Engineer: The binder covers a patch of helix, strand and loop on a Sphingobium limonene-1,2-epoxide hydrolase domain-containing protein.

The target sequence is: MATPIETVTAFFSGWTGGPGALQELIAKYFTPETVWETIGSETTYGIDQAIDLCNRLENDAPPFKFVLEWSAIAADGDMVLSERIDHYYNLDGSKRTMIKCMAICQVRDGKIVMWRDYFNHSDWAAVLQAPEVAA

The starting minibinder, our first template, is: SKEEKVEQLRFLQEMIADRAEQGRFSGFLFASFMSILEELSPEDQKDVLEEAFEDPTFKEIYEEQMR

Here is the predicted structure of the unmutated complex.
Amino acid sequence: MATPIETVTAFFSGWTGGPGALQELIAKYFTPETVWETIGSETTYGIDQAIDLCNRLENDAPPFKFVLEWSAIAADGDMVLSERIDHYYNLDGSKRTMIKCMAICQVRDGKIVMWRDYFNHSDWAAVLQAPEVAA
Amino acid sequence: SKEEKVEQLRFLQEMIADRAEQGRFSGFLFASFMSILEELSPEDQKDVLEEAFEDPTFKEIYEEQMR
């Protein structure tokens, strides 16, 4: 019997596998009723829309590997609140950028039924472009 | 720098218009555009939008989102 924190950390622990990894996790941990909201951007409903969003986001950027670093994580009942750093690496291992993100997730029966992310959207533009190497 | 932000805004405008021509709206691209635009002075924002509005597809999207 996984706790809400164990469910959320298990979900995010696989997100480091590169292109397609998050879609596999969504297929496993989302439900047909799951709401994934990115504040100021898009909201998806259910599994198919969430996977489509991941496909679109990966298609908009040069390929990357994602590495998550927790700043803090805590539960209040079935709600899990966190701050994390999302590290984006080029496939050759060089650093592209990072985004600080706060989130709340609701867990029910070992599944994520709601996930809301808060981050500065100007930082997403840096994921779309590799940083220029200084001469 | 302001120059880098303007270049990012041009890139984003082109991507937003391209996705719209494919029948898709990207909330992530549009949110990024707006967030970077808001970092500029009001005068520079106006200049950027005047240039971006030369693309009627982008202008329609912008006006729809700002309604």
């Amino acid at each position: 019997m996984a706790t809400p924190i164990e469910t959320v950390t298990a979900f995010f622990s696989g997100w480091t596998g590169g292109p397609g990894a998050l879609q596999e996790l969504i297929a496993k941990y989302f439900t047909p009723e799951t709401v994934w909201e990115t504040i100021g951007s898009e909201t998806t409903y259910g599994i198919d829309q969430a996977i489509d969003l991941c496909n679109r986001l990966e298609n908009d950027a040069p390929p990357f590997k994602f590495v998550l670093e927790w700043s803090a994580i805590a539960a209040d009942g079935d709600m899990v609140l966190s701050e994390r750093i999302d590290h984006y690496y080029n496939l050759d291992g060089s650093k592209r950028t990072m985004i600080k993100c706060m989130a709340i997730c609701q867990v029910r029966d070992g599944k994520i039924v709601m996930w809301r992310d808060y981050f500065n959207h100007s930082d997403w533009a840096a994921v779309l472009q590799a940083p220029e190497v200084a001469a | 720098s302001k120059e880098e932000k303007v270049e990012q805004l041009r890139f984003l405008q082109e991507m937003i218009a391209d996705r719209a021509e494919q029948g898709r709206f990207s909330g992530f691209l549009f949110a990024s555009f707006m967030s970077i635009l808001e970092e500029l002075s009001p005068e520079d924002q106006k200049d950027v939008l005047e240039e971006a509005f030369e693309d009627p597809t982008f202008k329609e999207i912008y006006e729809e989102q700002m309604r």

How do they meet?

Analyst: The binder's second helix lies against target Ser41 and the stretch from Asn120 to Trp124. Its first helix reaches target Asp60, Leu128 and Gln129. All structures and outcomes here are model predictions, with no experiment behind them.

Engineer: What does R19F/F28L do? Binder Arg19 forms a salt bridge with target Asp60, and Phe28 nestles among target Thr38, Ser41, Glu42, Leu53, Leu57 and Trp124.

Analyst: It is expected to reduce affinity sharply, and no reliable complex emerges. Phenylalanine cannot keep the salt bridge and leucine probably underfills the pocket, but their effects cannot be separated.

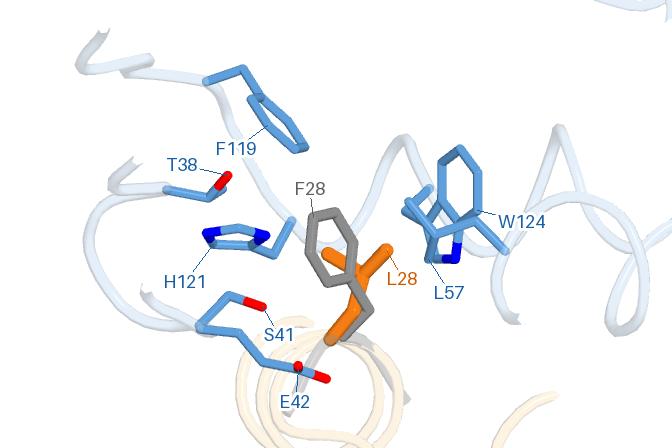
F28L, overlaid on the template's pose near target Leu57 and Trp124, with the old side chain gray, the new orange and target residues blue. Each close-up shows one of several predicted models, with close polar atoms joined by dashes; the discussion ignores those that don't recur across predictions.

Engineer: And R24E/A31T? Loop residue Arg24 pairs with target Asp52 and lies against the like-charged Arg56, while Ala31 touches target Ser41 and His121.

Analyst: This mutant is far inferior by the score, and its placement is uncertain. Glutamate may repel Asp52, or branched threonine may crowd a snug spot.

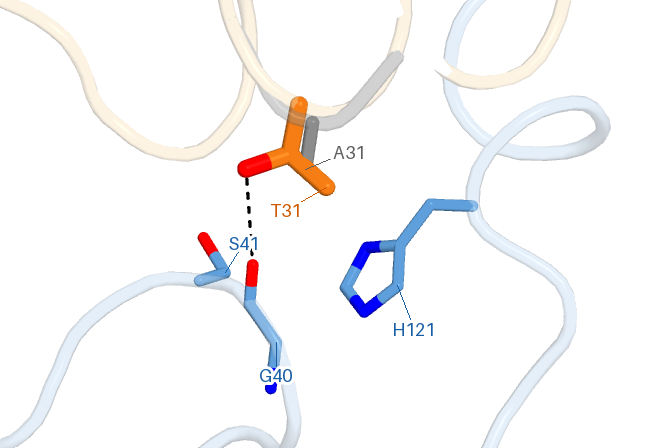
A31T beside target Gly40, Ser41 and His121.

Engineer: In F25K/F28M, Phe25 only grazes target Glu42 and Arg56, and Phe28 is the pocket residue.

Analyst: A large loss of affinity is expected, with no dependable binding mode. Flexible methionine may replace a flat ring poorly, and lysine brings positive charge near Arg56.

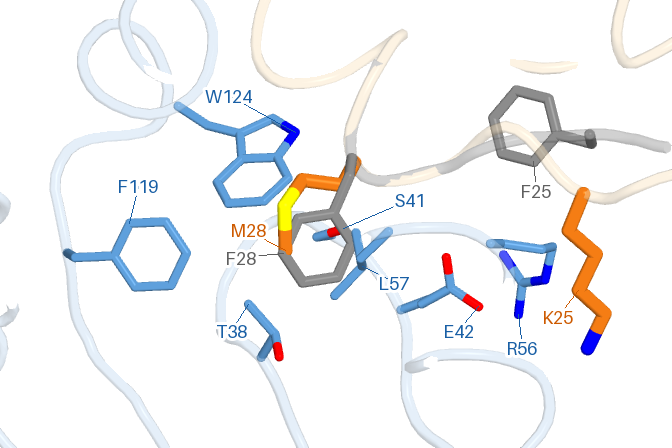
F28M and F25K near target Glu42, Arg56, Leu57 and Trp124.

Engineer: What about F28D/A31Y/S32Q/I36S? Alongside Phe28 and Ala31, Ser32 hydrogen-bonds to the target's His121 backbone, and Ile36 rests on target Ser122.

Analyst: By the score it is much inferior, and the model cannot place it. Burying aspartate among leucines is probably costly, though any of these mutations could contribute.

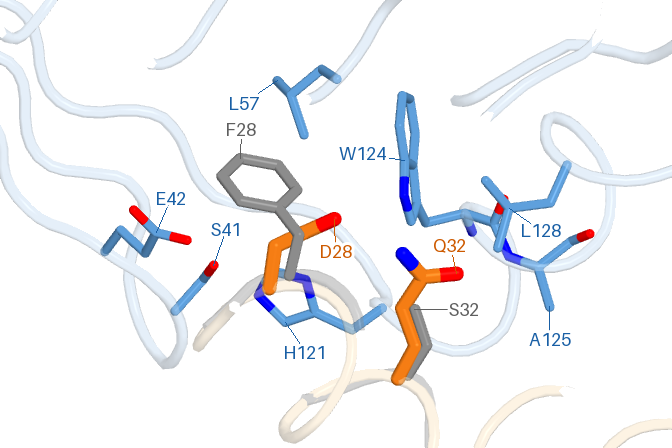
F28D and S32Q, overlaid on the template's pose near target Leu57, His121 and Trp124.

Engineer: E7K/E63D changes the first and fourth helices, at residues with no stable target contact.

Analyst: It is expected to enhance affinity, and becomes the template. Lys7 meets target Pro131, and binder Phe11 trades target Gln129 for Ala130 and Pro131. Asp63 stays out of contact. Lysine may suit the acidic neighbourhood of target Glu132, but neither mutation is tested alone.

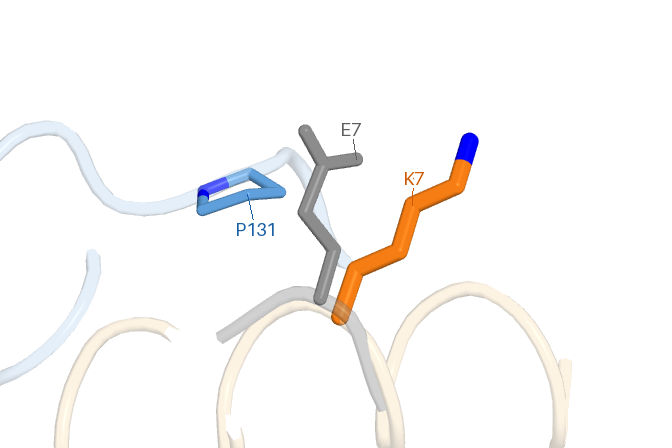
E7K beside target Pro131.

Engineer: Take E4P/M15R/F28S/L29Q. In this template Glu4 touches target Glu132, Met15 touches Asp60, Leu29 brushes Asp60 and Leu128, and Phe28 also reaches Phe119.

Analyst: Affinity is expected to fall steeply, and the docking is unreliable. Serine would leave the pocket largely empty, and proline may disturb the first helix.

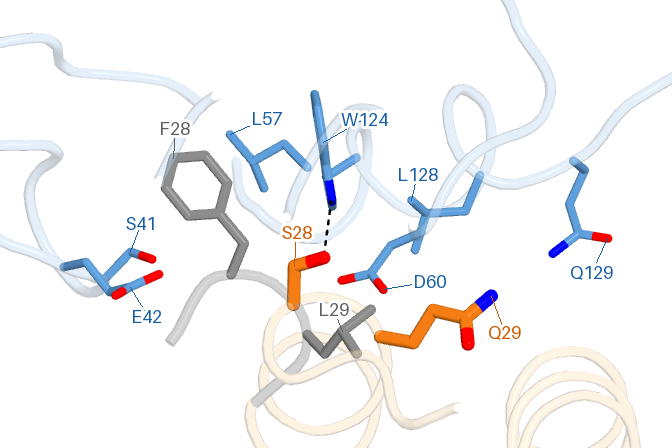
F28S and L29Q near target Leu57, Asp60, Trp124 and Leu128.

Engineer: And E4D/K7N/F28D/L29E, which revisits three of those positions along with Lys7, the neighbour of target Pro131?

Analyst: The score rates it far inferior, with no trustworthy arrangement. Acids would face both the hydrophobic pocket and target Asp60, a plausible double penalty.

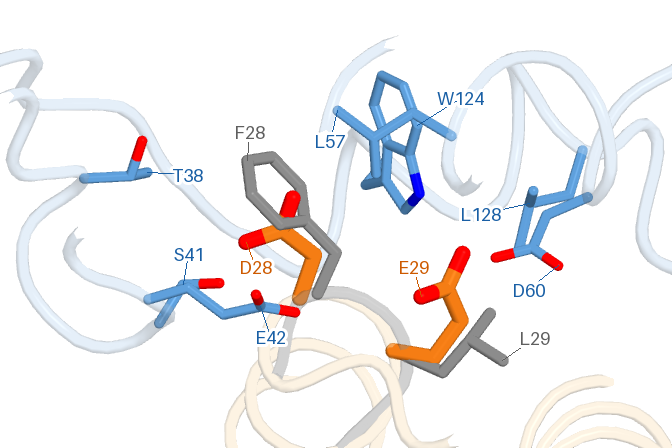
F28D and L29E, overlaid on the template's pose near target Leu57, Asp60 and Trp124.

Engineer: What of S35M/E39Q? Ser35 sits against target His121 and Ser122, hydrogen-bonding to Asn120 and the Ser122 backbone. Glu39 also bonds to Ser122.

Analyst: The pair is expected to reduce affinity greatly, leaving the complex unresolved. Glutamine can still hydrogen-bond, so methionine's bulk is the likelier cause.

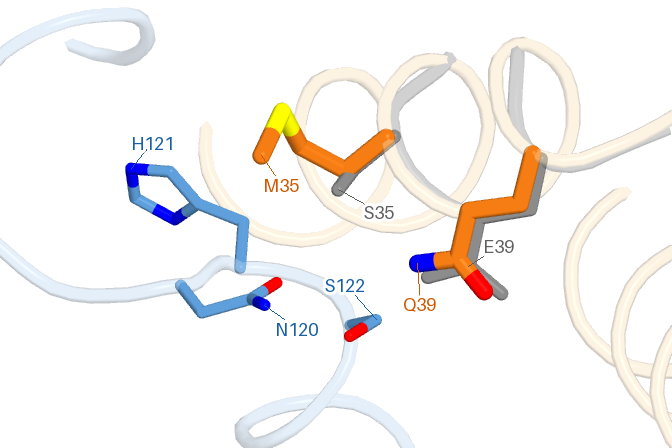
S35M and E39Q beside target Asn120, His121 and Ser122.

Engineer: Consider K7E/F11M/F25H/G27W. Lys7 touches target Pro131, and Phe11 touches Leu128, Ala130 and Pro131. Phe25 makes a backbone hydrogen bond to target Arg56, as Gly27 does to Ser41 and Glu42.

Analyst: It comes out far inferior by the score and finds no convincing position. Tryptophan may block the close approach glycine allows, although the other mutations cloud that reading.

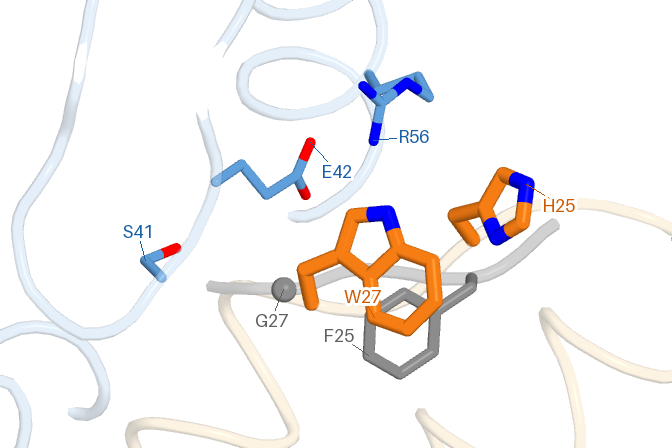
G27W and F25H, overlaid on the template's pose near target Ser41, Glu42 and Arg56.

Engineer: How does E4M/F28Y fare, changing the Glu132 neighbour and the pocket ring?

Analyst: It is expected to reduce affinity. Tyr28 stays in the pocket and hydrogen-bonds to target Thr38, but no longer lies against Glu42. Met4 makes no lasting contact, and binder Lys7 and Phe11 lose their hold on the target's Ala130–Pro131 segment. The new bond may not repay burying a hydroxyl, though Met4 could also be responsible.

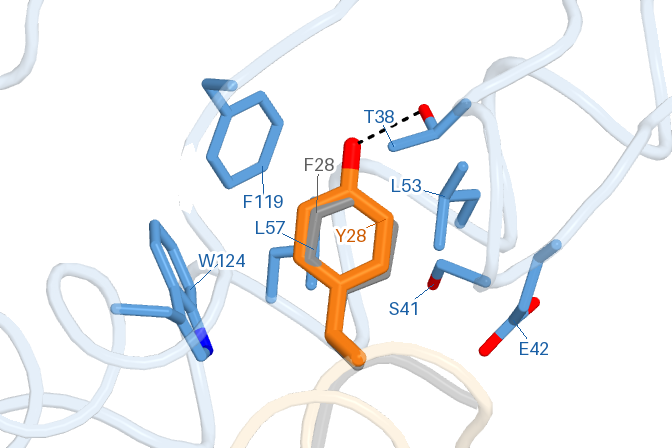
F28Y among target Thr38, Leu53, Leu57, Phe119 and Trp124.

Engineer: I61V shortens a fourth-helix residue that has no regular target partner.

Analyst: Expected affinity is essentially unchanged, so the template stays. Valine is also out of contact, and the fold presumably tolerates the lost methyl group.

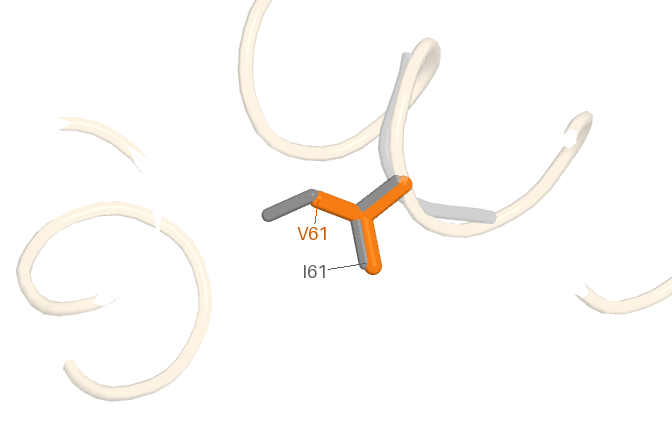
I61V, with no target residue close enough to draw.

Engineer: And I36Y, where isoleucine rests on target Ser122?

Analyst: That mutation alone is far inferior by the score, and no firm binding mode remains. A large ring probably cannot fit where the helix runs so near the target.

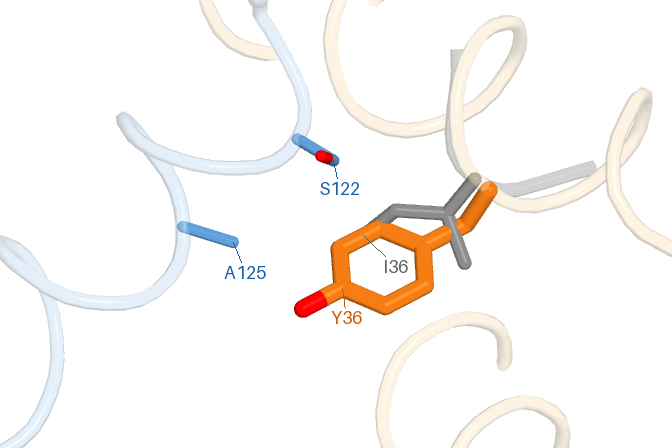
I36Y near target Ser122 and Ala125.

Engineer: F11D/G27E/F28L/A31V alters the ring on target Leu128, the glycine at Ser41 and Glu42, the pocket ring and the alanine against His121.

Analyst: A severe drop in affinity is expected, and the binder's location is uncertain. Both aromatic contacts go while two small residues grow, so several causes are plausible.

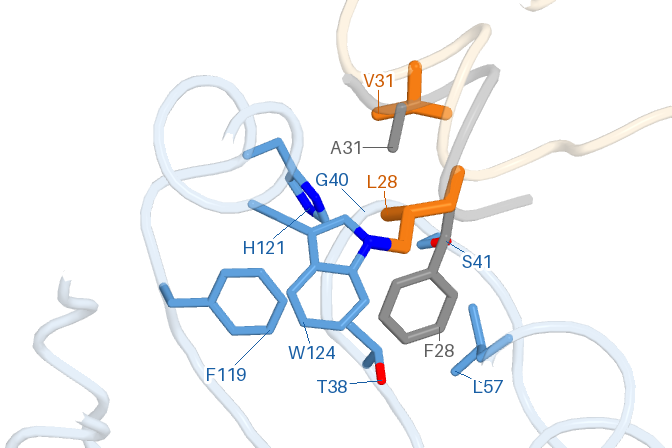
F28L and A31V near target Ser41, Leu57, His121 and Trp124.

Engineer: What about R24I/L29A/S35A/I36V? Arg24 has no persistent partner in this template. Leu29 skims target Asp60 and Leu128, Ser35 bonds to Asn120 and Ser122, and Ile36 touches Ser122.

Analyst: This one is superior by the score and becomes the template. Ile24 lightly touches target Arg56, and Ala29 grazes Leu128. Ala35 gives up the hydrogen bonds but stays against His121 and Ser122, and Val36 keeps Ser122.

Elsewhere, binder Ser26 gains a hydrogen bond to target Asp60, Met15 reaches Leu128, and Phe11 returns to Gln129, while the Ala130 and Pro131 contacts disappear. Smaller side chains may let the helix seat better, but no single mutation can take the credit.

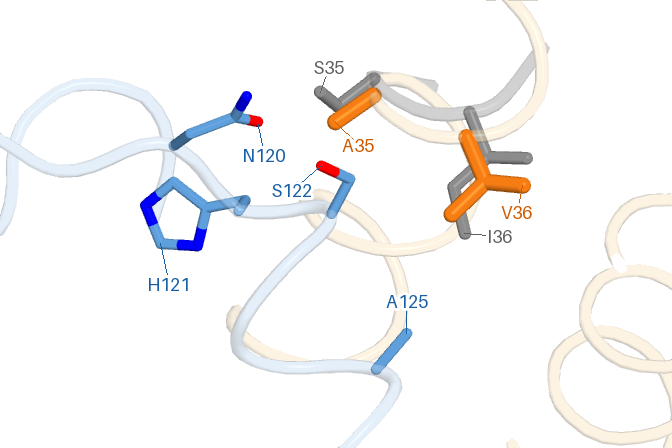
S35A and I36V beside target Asn120, His121, Ser122 and Ala125.

Engineer: Now E4Y/F28M/S32K/V36L. Glu4 is currently out of contact, Phe28 fills the pocket, Ser32 bonds to the backbone of target His121 and Ala125, and Val36 meets Ser122.

Analyst: It is expected to reduce affinity heavily, and yields no credible complex. Losing the ring may be enough, and long lysine could also crowd the target backbone.

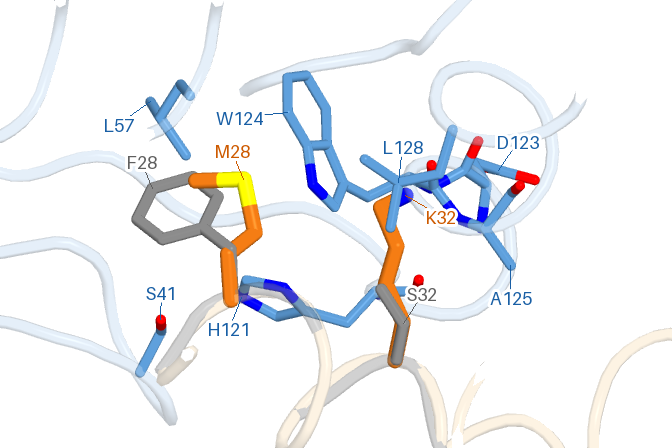
F28M and S32K, overlaid on the template's pose near target His121, Trp124 and Ala125.

Engineer: What does M15L do? Met15 touches target Asp60 and Leu128.

Analyst: Leucine is expected to enhance affinity, and is carried forward. It keeps Asp60 but loses Leu128, so the contacts do not explain the gain. Perhaps a less flexible side chain steadies the first helix.

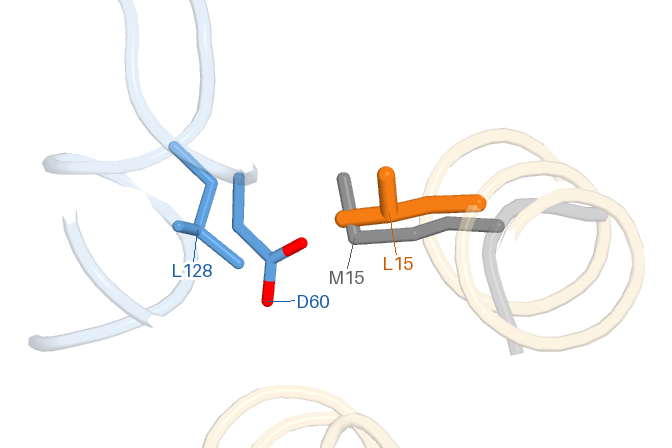
M15L near target Asp60 and Leu128.

Engineer: And S32A/E39Q, changing the hydrogen-bonding partners of target His121, Ala125 and Ser122?

Analyst: The score is about level, and the template is retained. Ala32 lies against target Trp124 and Ala125, perhaps offsetting the lost bonds. Gln39 still bonds to Ser122, which suggests the charge is dispensable.

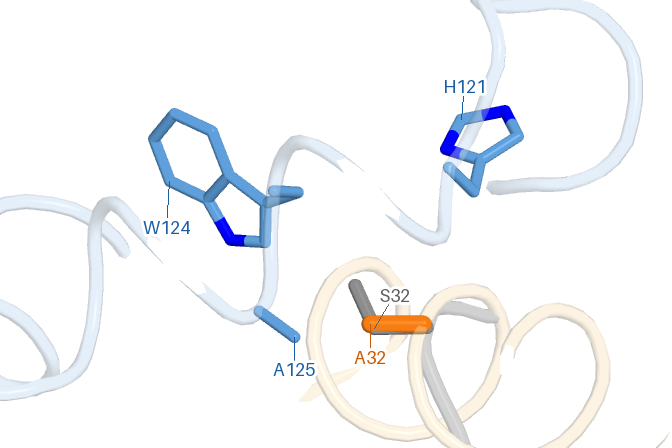
S32A beside target His121, Trp124 and Ala125.

Engineer: What about R19K? Arg19 holds the salt bridge to target Asp60 and bonds to the Asn59 backbone.

Analyst: It is inferior by the score. Lys19 keeps that backbone bond and makes further contact with Asn59, but the salt bridge goes, as does binder Ser32's bond to target Ala125. Arginine's broad, branched tip probably spans Asn59 and Asp60 in a way lysine cannot.

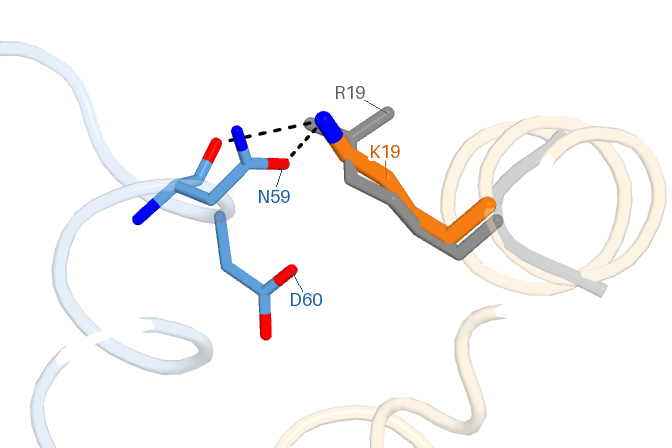
R19K beside target Asn59 and Asp60.

Engineer: Which design comes out best overall?

Analyst: The template carrying E7K/M15L/R24I/L29A/S35A/I36V/E63D. It is far superior to the start by the score, and its interface is predicted with confidence.

Its sequence is: SKEEKVKQLRFLQELIADRAEQGIFSGFAFASFMAVLEELSPEDQKDVLEEAFEDPTFKEIYDEQMR

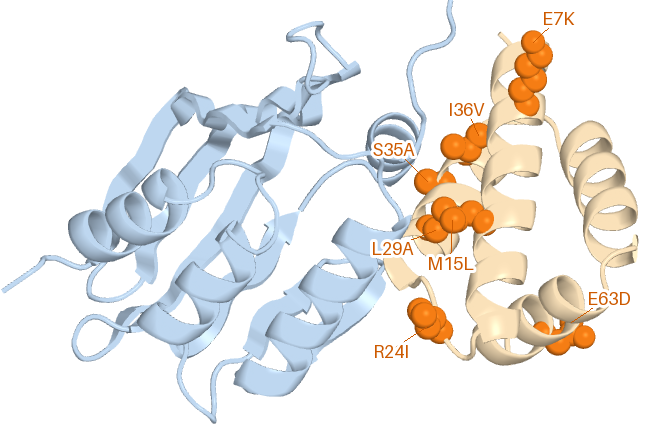
The final complex, with the target pale blue, the binder pale orange and side chains that differ from the start as orange spheres.

Engineer: So what does this target want from a binder?

Analyst: The predictions favor phenylalanine at binder position 28, in the pocket lined by target Leu53, Leu57 and Trp124. Every mutant replacing it fares worse, though each carries other mutations too. They also favor Arg19 paired with target Asp60, supported by Leu15 and a hydrogen bond from Ser26. Binder Phe11 covers target Leu128 and Gln129, while Ile24 and Phe25 meet Arg56.

Along the second helix, the predictions favor small residues: Gly27 against the target's Ser41–Glu42 strand, then Ala31, serine or alanine at 32, Ala35 and Val36 along target His121 to Ala125. Either glutamate or glutamine at 39 can bond to Ser122. They disfavor bulk on that close-fitting face, acids in the pocket, and giving up the salt bridge, even to a lysine of the same charge.